# Mutational analysis of a minibinder against a winged helix-turn-helix regulator

The target is a winged helix-turn-helix transcriptional regulator from Gammaproteobacteria.

Target sequence: MTDSTLQTKNTASKAKSRVAPCFALSLRKANRVLTQFYDRDMSPHGIKITQFAILRAVYYLGEATNRSLQNVLVLDQTTLSRNLKPLLRDGYLETRPGRDKREKVLQLTAAGKQLFHAAAEDWQQTQSDLKALLGDELIAQLLTVGDAIVDLKDTSS

Starting binder sequence: QEDDYEISEDDLVYFMRLYRRMGKAVARAEEAGSEDAEVLRRSKRTMRRRARELVEQYERQRAQ

Co-folded model of the target and the binder:
């Protein structure tokens, strides 16, 4: 009786750790800090890192639809719409009808291209600073882990 | 206008990552029988054309 009670207590303490790291919370904390780091460098341009990522994607795609942006940036519709609204309002993006009448095509304006290039210079410096602080190996691991997690979308069953 | 913006090797790598991600999106839409499959295939074809333009610009800049 007494030994069983003590053994159960010890077994519960060792077998069921309630303090094991949560993968989701660990990534969320890392992403929060990383986002703040980039957003400070984006602040002089009046945008956040997610908006820079949108401008960058449209720049290299040449033109994009909401659906293509959701897929290449891994953003849901609500998040994409929220970040597109200021970029459209401020004249950095514009829409036109696509070949499919049900689709609108996004492209950068002249002002959007100018903003992208100016912000890209500061973004490149932030990238270099992070490589210096974390080292090439840790950065490569970060990108590998990110891609592996995103690829979980392809495991439909 | 293209000559004002130099294309780097890193820019090409970035574009190829987007292209790979679009290809996976097309595959998922096709598997699901989604109405979006045709729209995404069109986007992928446009991206392939854009890839050729970016590579040609990069090579021209290196030749100077």
């Amino acid at each position: 009786m007494t030994d069983s009670t003590l053994q159960t207590k010890n077994t519960a303490s060792k077998a069921k750790s309630r303090v094991a790291p949560c993968f989701a919370l660990s990534l969320r904390k890392a992403n929060r800090v990383l986002t703040q780091f980039y957003d400070r460098d984006m602040s002089p341009h009046g945008i956040k890192i997610t908006q820079f990522a949108i401008l960058r994607a449209v720049y290299y795609l040449g033109e994009a639809t909401n659906r293509s942006l959701q897929n290449v940036l891994v953003l849901d519709q609500t998040t994409l719409s929220r970040n597109l609204k200021p970029l459209l309002r401020d004249g950095y993006l514009e829409t036109r009808p696509g070949r499919d009448k049900r689709e609108k095509v996004l492209q950068l304006t002249a002002a959007g291209k100018q903003l992208f290039h100016a912000a890209a210079e500061d973004w490149q410096q932030t990238q270099s600073d992070l490589k210096a602080l974390l080292g090439d190996e840790l950065i490569a691991q970060l990108l590998t882990v990110g891609d592996a997690i995103v690829d979980l979308k392809d495991t439909s069953s | 206008q293209e000559d004002d913006y130099e294309i780097s090797e890193d820019d090409l790598v970035y574009f190829m990552r987007l292209y790979r991600r679009m290809g996976k999106a097309v595959a998922r839409a096709e598997e699901a029988g989604s109405e979006d499959a045709e729209v995404l295939r069109r986007s992928k074809r446009t991206m392939r054309r854009r890839a050729r333009e970016l590579v040609e610009q990069y090579e021209r800049q290196r030749a100077q």

All complexes described here are computer models, and the binding outcomes drawn from them are predictions rather than measurements.

## Y5E+A25G+R28E+R50M

Relative to the starting sequence, which is the first working design, Y5E+A25G+R28E+R50M is predicted to be strongly deleterious. Originally, binder Tyr5 and Ala25 touch target His117 and Asn71, Arg28 pairs with target Asp154, and Arg50 hydrogen-bonds to the target backbone at Tyr59 and Tyr60. The variant cannot be placed reliably, so its contacts are unknown and no single mutation can be blamed.

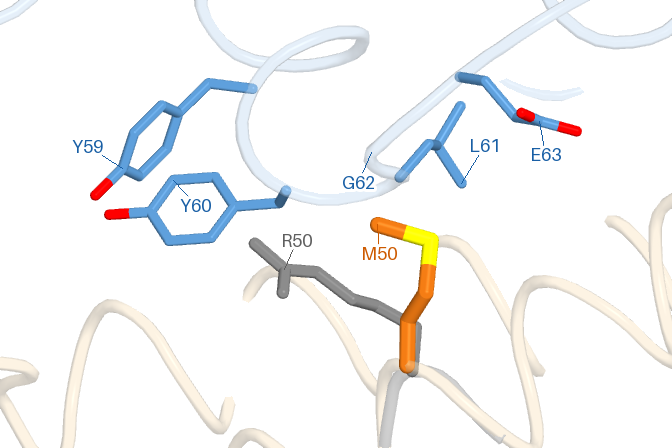
R50M near target Tyr59 to Glu63, with the variant laid onto the earlier pose, the old side chain gray, the new one orange and target residues blue. Dashes in these pictures mark polar contacts in a single prediction; the text counts only contacts that most of the models share.

## A25Y

A25Y is predicted to be harmful. The tyrosine keeps alanine's contact with target Asn71 and adds a hydrogen bond to its backbone. However, binder Arg21 loses its hydrogen bond to target Val72, and binder Met22 and Arg28 lose packing contacts. A large ring here on helix 1 may unsettle its neighbors.

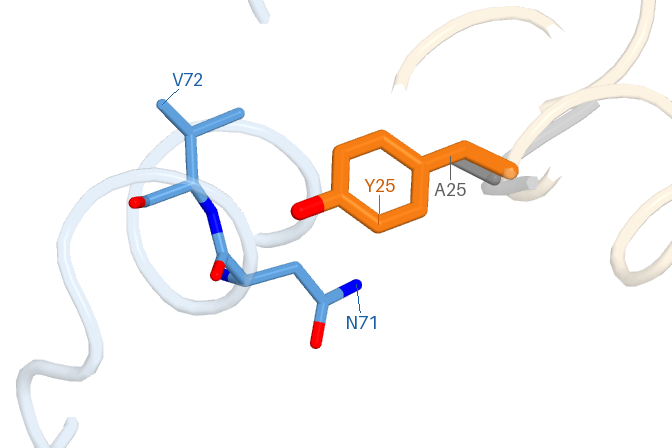
A25Y beside target Asn71 and Val72, with the old binder laid onto the new pose.

## R28Y

The prediction for R28Y is neutral. Tyrosine rests against target Asp154 in place of arginine's salt bridge. Binder Lys24 also loses its bridge to that aspartate, but binder Arg21 gains one, which may compensate. The mutation is not kept.

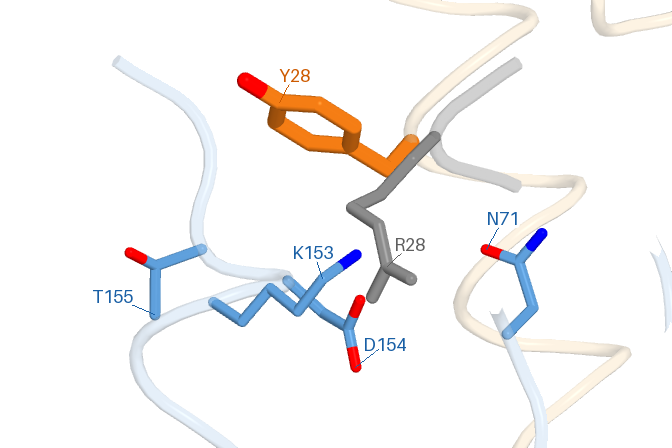
R28Y among target Asn71, Lys153, Asp154 and Thr155.

## R17M+M22Q+K24A+D36L

Together, R17M+M22Q+K24A+D36L are predicted to be deleterious. They remove the charges that pair binder Arg17 with target Asp147, Lys24 with target Asp151 and Asp154, and Asp36 with target Arg67. They also replace Met22, which lies against target Ser68 and Val72. Lost charge pairing is a plausible cause, although the variant has no dependable pose to confirm it.

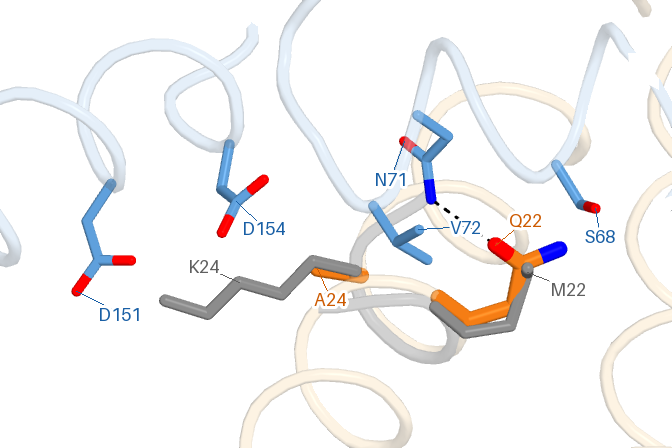
M22Q and K24A near target Ser68, Asn71, Val72, Asp151 and Asp154.

## D36L+L54M

D36L+L54M, both on helix 2, is predicted to be harmful. Leucine cannot reproduce the salt bridge from binder Asp36 to target Arg67, while the original Leu54 only grazes target Tyr60. The missing bridge may matter more, but the new binding geometry is uncertain and neither mutation is tested alone.

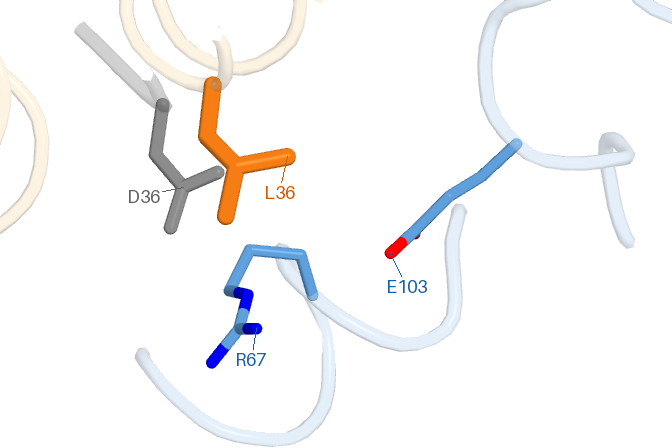
D36L near target Arg67 and Glu103.

## L40D

L40D is predicted to be strongly beneficial. The helix 2 leucine scarcely reaches target Arg67 and Asn71, whereas aspartate sits against Arg67 and forms a salt bridge. Binder Leu18 also gains contact with target Ala57. The likely explanation is that a carboxylate complements this positive, polar patch as a hydrocarbon cannot. This variant becomes the working design.

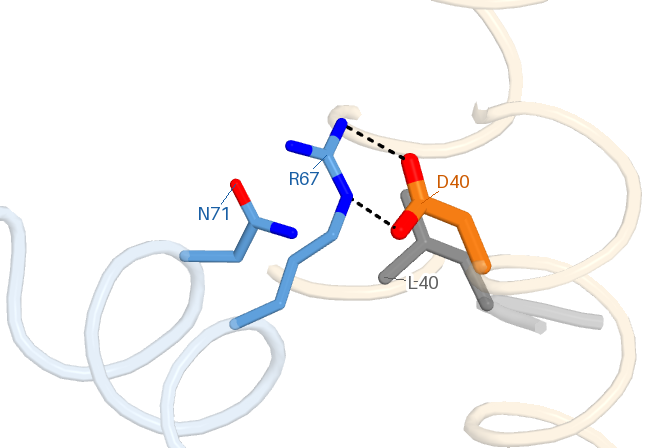
L40D beside target Arg67 and Asn71.

## D40H+R50N

For D40H+R50N, the predicted effect is severely harmful. Binder His40 still touches target Arg67 and hydrogen-bonds to Asn71, but the salt bridge is gone. Binder Asn50 bonds to the target backbone at Leu61, giving up arginine's bonds to Tyr59 and Tyr60 and its packing against Leu61 and Gly62. Both lost charge and shorter reach may contribute.

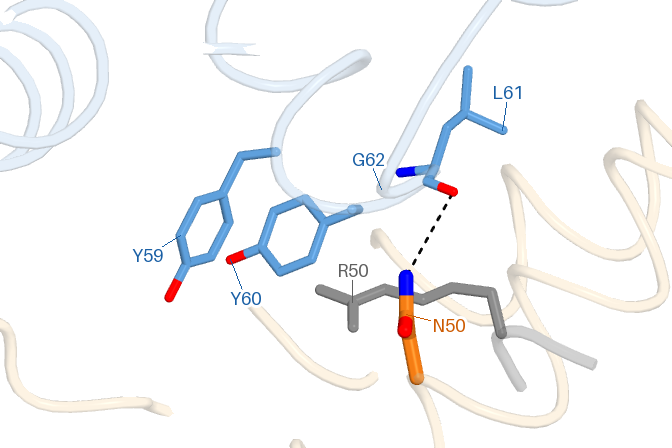
R50N beside target Tyr59, Tyr60, Leu61 and Gly62.

## V39E+T46Y

V39E+T46Y is predicted to be helpful. On helix 2, Thr46 only touches target Glu63, while tyrosine lies against both Leu61 and Glu63 and hydrogen-bonds to their backbone. Binder Glu39 meets target Arg67 more fully than valine does, though it approaches the like-charged target Glu103. The added contacts appear to outweigh any repulsion, and both mutations enter the working design.

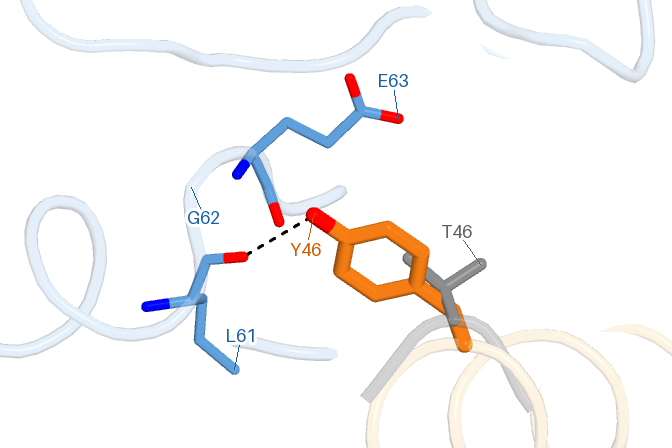
T46Y beside target Leu61, Gly62 and Glu63.

## Y5V+M22Q+D36Q+S43D

The combination Y5V+M22Q+D36Q+S43D is predicted to be beneficial. Binder loop residue 5 shifts from target His117 to Tyr59 and Tyr60. Gln22 trades methionine's packing for a hydrogen bond to target Asn71, and Gln36 stays against target Arg67 without a salt bridge. Where binder Ser43 makes marginal contact, aspartate meets target Thr65 and Ser68, hydrogen-bonds to Thr65 and pairs with Arg102. A better match to this polar surface may explain the gain, though the credit cannot be divided. All four mutations are carried forward.

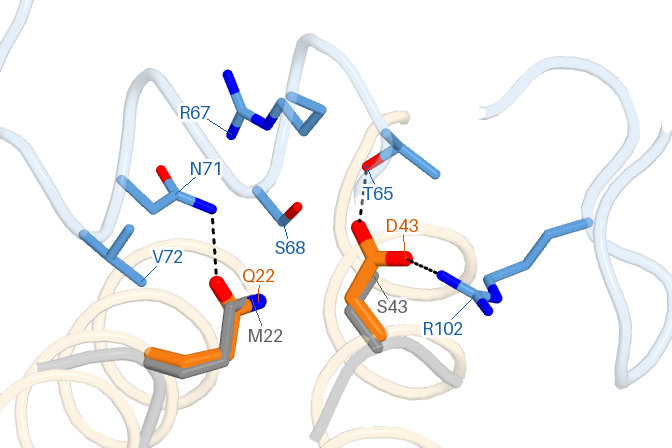
M22Q and S43D among target Thr65, Ser68, Asn71 and Arg102.

## K24L+R28I

K24L+R28I is predicted to be deleterious. Binder Lys24 bridges to target Asp151 and Asp154, and binder Arg28 to the latter, whereas their hydrophobic replacements hardly contact the target. Relieving the like-charge contact with target Lys153 apparently does not repay the lost bridges.

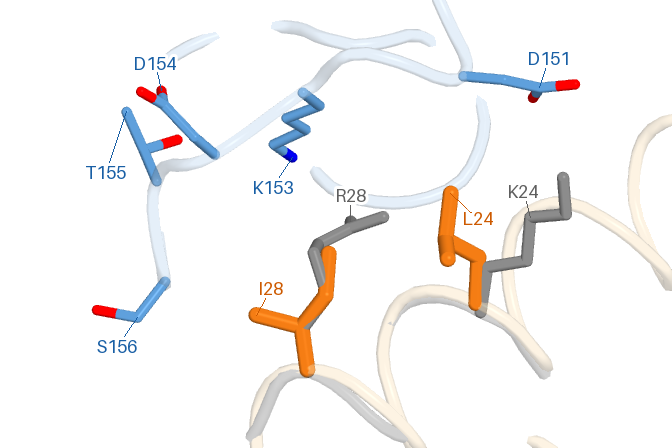
K24L and R28I near target Asp151, Lys153 and Asp154.

## K24H+E31Q+Y46N+M47W

A strongly harmful effect is predicted for K24H+E31Q+Y46N+M47W. Binder His24 replaces lysine's salt bridges with a hydrogen bond to target Asp154, and Asn46 loses tyrosine's bonds to the target backbone. Binder residue 31 has no stable contact in either form. Trp47 extends methionine's packing to target Ala64 and Ser68 and bonds to the Glu63 backbone, but these additions do not rescue the set.

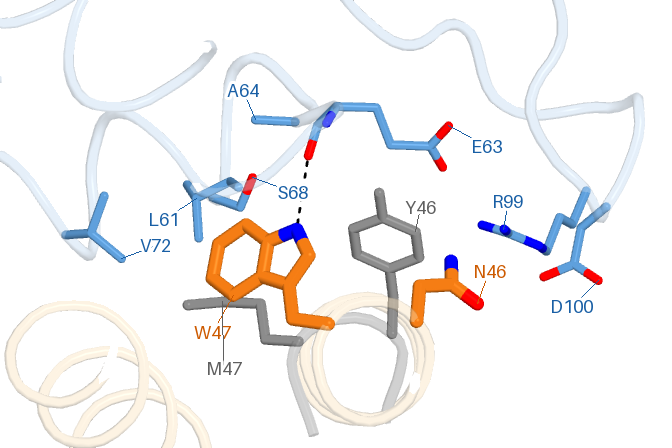
M47W and Y46N among target Leu61, Glu63, Ala64, Ser68, Val72 and Arg99.

## V5L+A25H

V5L+A25H is predicted to be harmful. Binder Leu5 retains contact with target Tyr59 but not Tyr60, while His25 adds hydrogen bonds to target Asn71. The contacts do not clearly explain the result, although it echoes A25Y in suggesting that bulk at position 25 is costly.

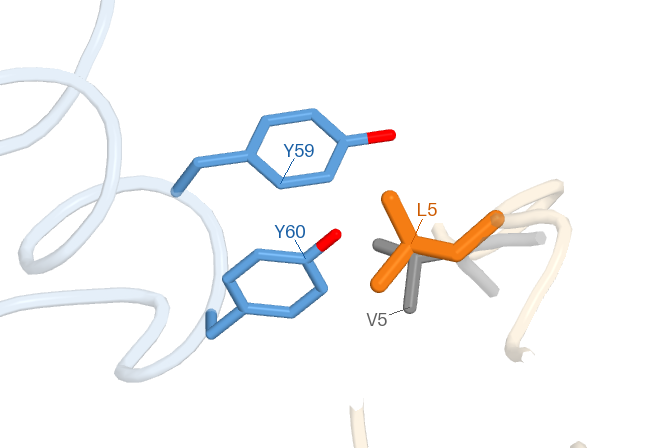
V5L beside target Tyr59 and Tyr60.

## D43Y

D43Y is predicted to be harmless, with no clear gain. The binder gives up aspartate's bonds to target Thr65 and Arg102, and the ring instead contacts target Leu61, Ala64 and Ser68, with a hydrogen bond to the Glu63 backbone. The two arrangements seem roughly equivalent, and the working design keeps Asp43.

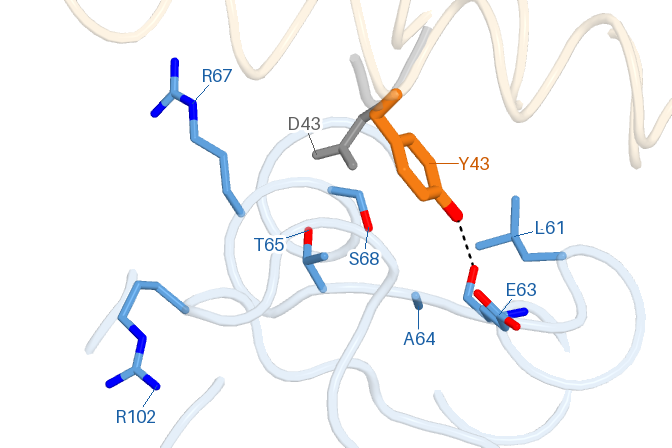
D43Y among target Leu61, Glu63, Ala64, Thr65, Ser68 and Arg102.

## Q22V+D40W

The pair Q22V+D40W is predicted to be highly deleterious. Both binder positions lose their hydrogen bonds to target Asn71, and tryptophan covers target Arg67, Ser68 and Asn71 without supplying a charge. Binder Glu39 and Asp43 now pair with that arginine, which seems insufficient to replace the original polar network.

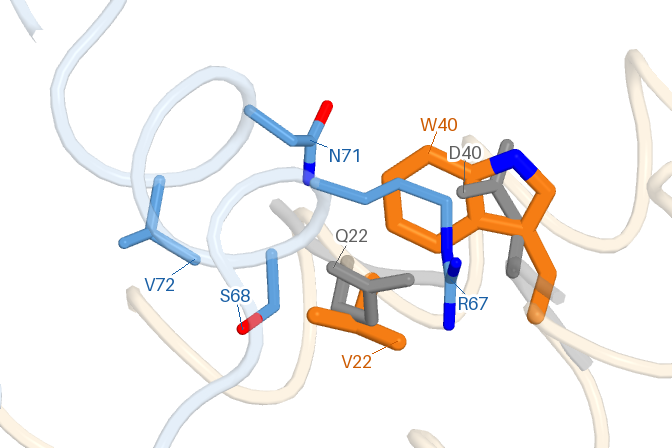
D40W and Q22V near target Arg67, Ser68, Asn71 and Val72.

## Y14T+Q22S+E31H+Q36K

Y14T+Q22S+E31H+Q36K is predicted to be very harmful. On helix 1, Tyr14 lies against target Arg56 and Tyr60 and bonds to the Ala57 backbone, while threonine retains only Arg56. Binder Ser22 loses the hydrogen bond to target Asn71, Lys36 puts a positive charge against target Arg67, and residue 31 still has no lasting partner. The shorter side chains may be responsible, but none is tested separately.

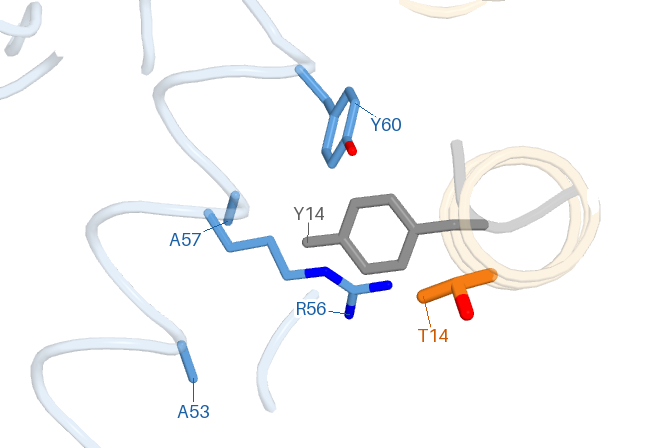
Y14T among target Ala53, Arg56, Ala57 and Tyr60.

## E31A+D40L

The prediction for E31A+D40L is deleterious. Binder residue 31 makes no stable contact before or after. The restored Leu40 touches target Arg67 but forfeits the salt bridge and the hydrogen bond to target Asn71, and binder Gln22 loses its own bond to that asparagine. Given the earlier L40D result, removal of the aspartate is the probable cause.

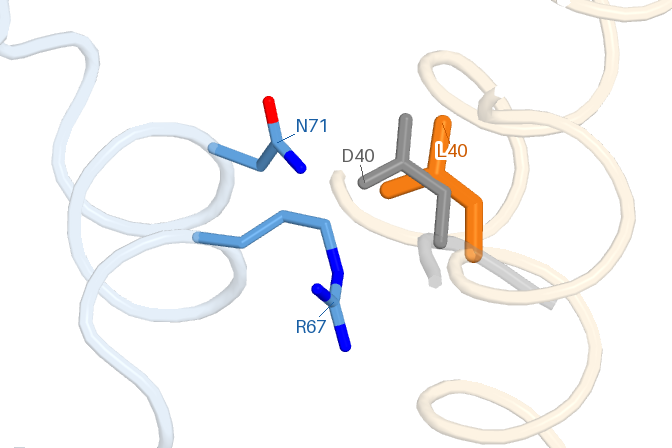
D40L beside target Arg67 and Asn71.

## L18Y+R21K+A25T+Y46W

L18Y+R21K+A25T+Y46W is predicted to be strongly deleterious. Despite keeping a positive charge, binder Lys21 loses arginine's salt bridge to target Asp147 and its bond to the Val72 backbone. Binder Trp46 keeps the backbone bond to target Leu61 but not to Glu63, Thr25 only brushes the target, and Tyr18 retains leucine's partners. The losses suggest that even conservative exchanges can disrupt specific hydrogen bonds.

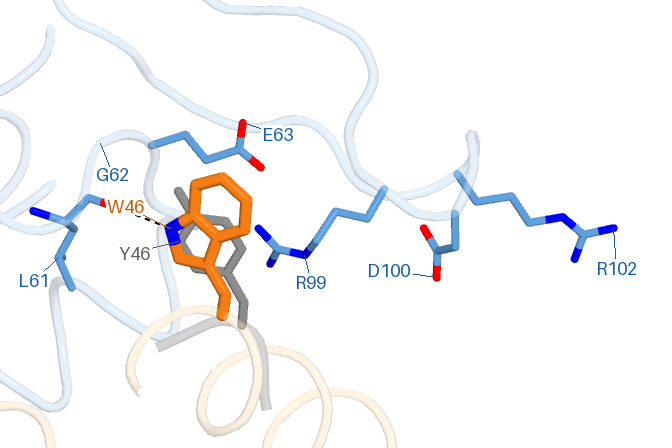
Y46W among target Leu61, Gly62, Glu63, Arg99, Asp100 and Arg102.

## The resulting design

The best design carries Y5V+M22Q+D36Q+V39E+L40D+S43D+T46Y. Together these mutations are predicted to be strongly beneficial relative to the start, and the interface is modeled with confidence.

Final sequence: QEDDVEISEDDLVYFMRLYRRQGKAVARAEEAGSEQAEEDRRDKRYMRRRARELVEQYERQRAQ

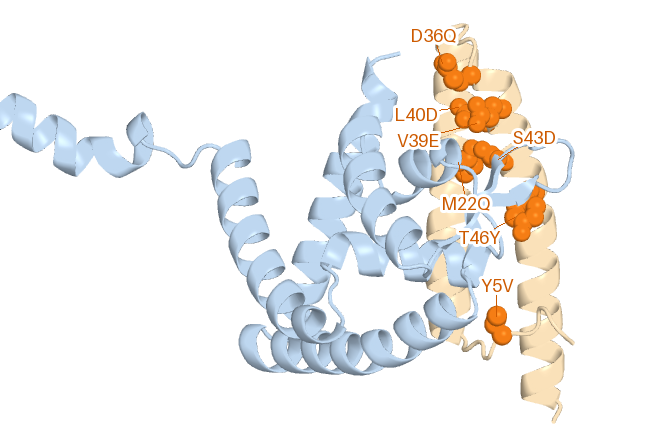
The whole final complex, with the target pale blue, the binder pale orange and side chains that differ from the start as orange spheres.

## What the predictions favor

On binder helix 2, the predictions most clearly favor aspartate at position 40, facing target Arg67 and Asn71. Position 43 accepts either aspartate or tyrosine. Evidence from combined mutations supports Tyr46 and Arg50, long side chains that hydrogen-bond to the target backbone between Tyr60 and Glu63.

On helix 1, the favored binder places aromatic Tyr14 and Phe15 against target Tyr60, and Leu18 against target Ala57 and Val72. Gln22 supplies a polar partner for target Asn71. Basic Arg20, Arg21 and Lys24 meet the target's acidic stretch of Asp147, Asp151 and Asp154, although their individual contributions are not isolated. The charge of binder Arg28 appears more dispensable.

The predictions argue against enlarging binder Ala25, putting hydrophobic residues at position 40, removing several salt bridges at once, or shortening residues 14, 46 and 50. Extra packing or a new hydrogen bond does not by itself make a better design, so each must be weighed against the interactions it displaces.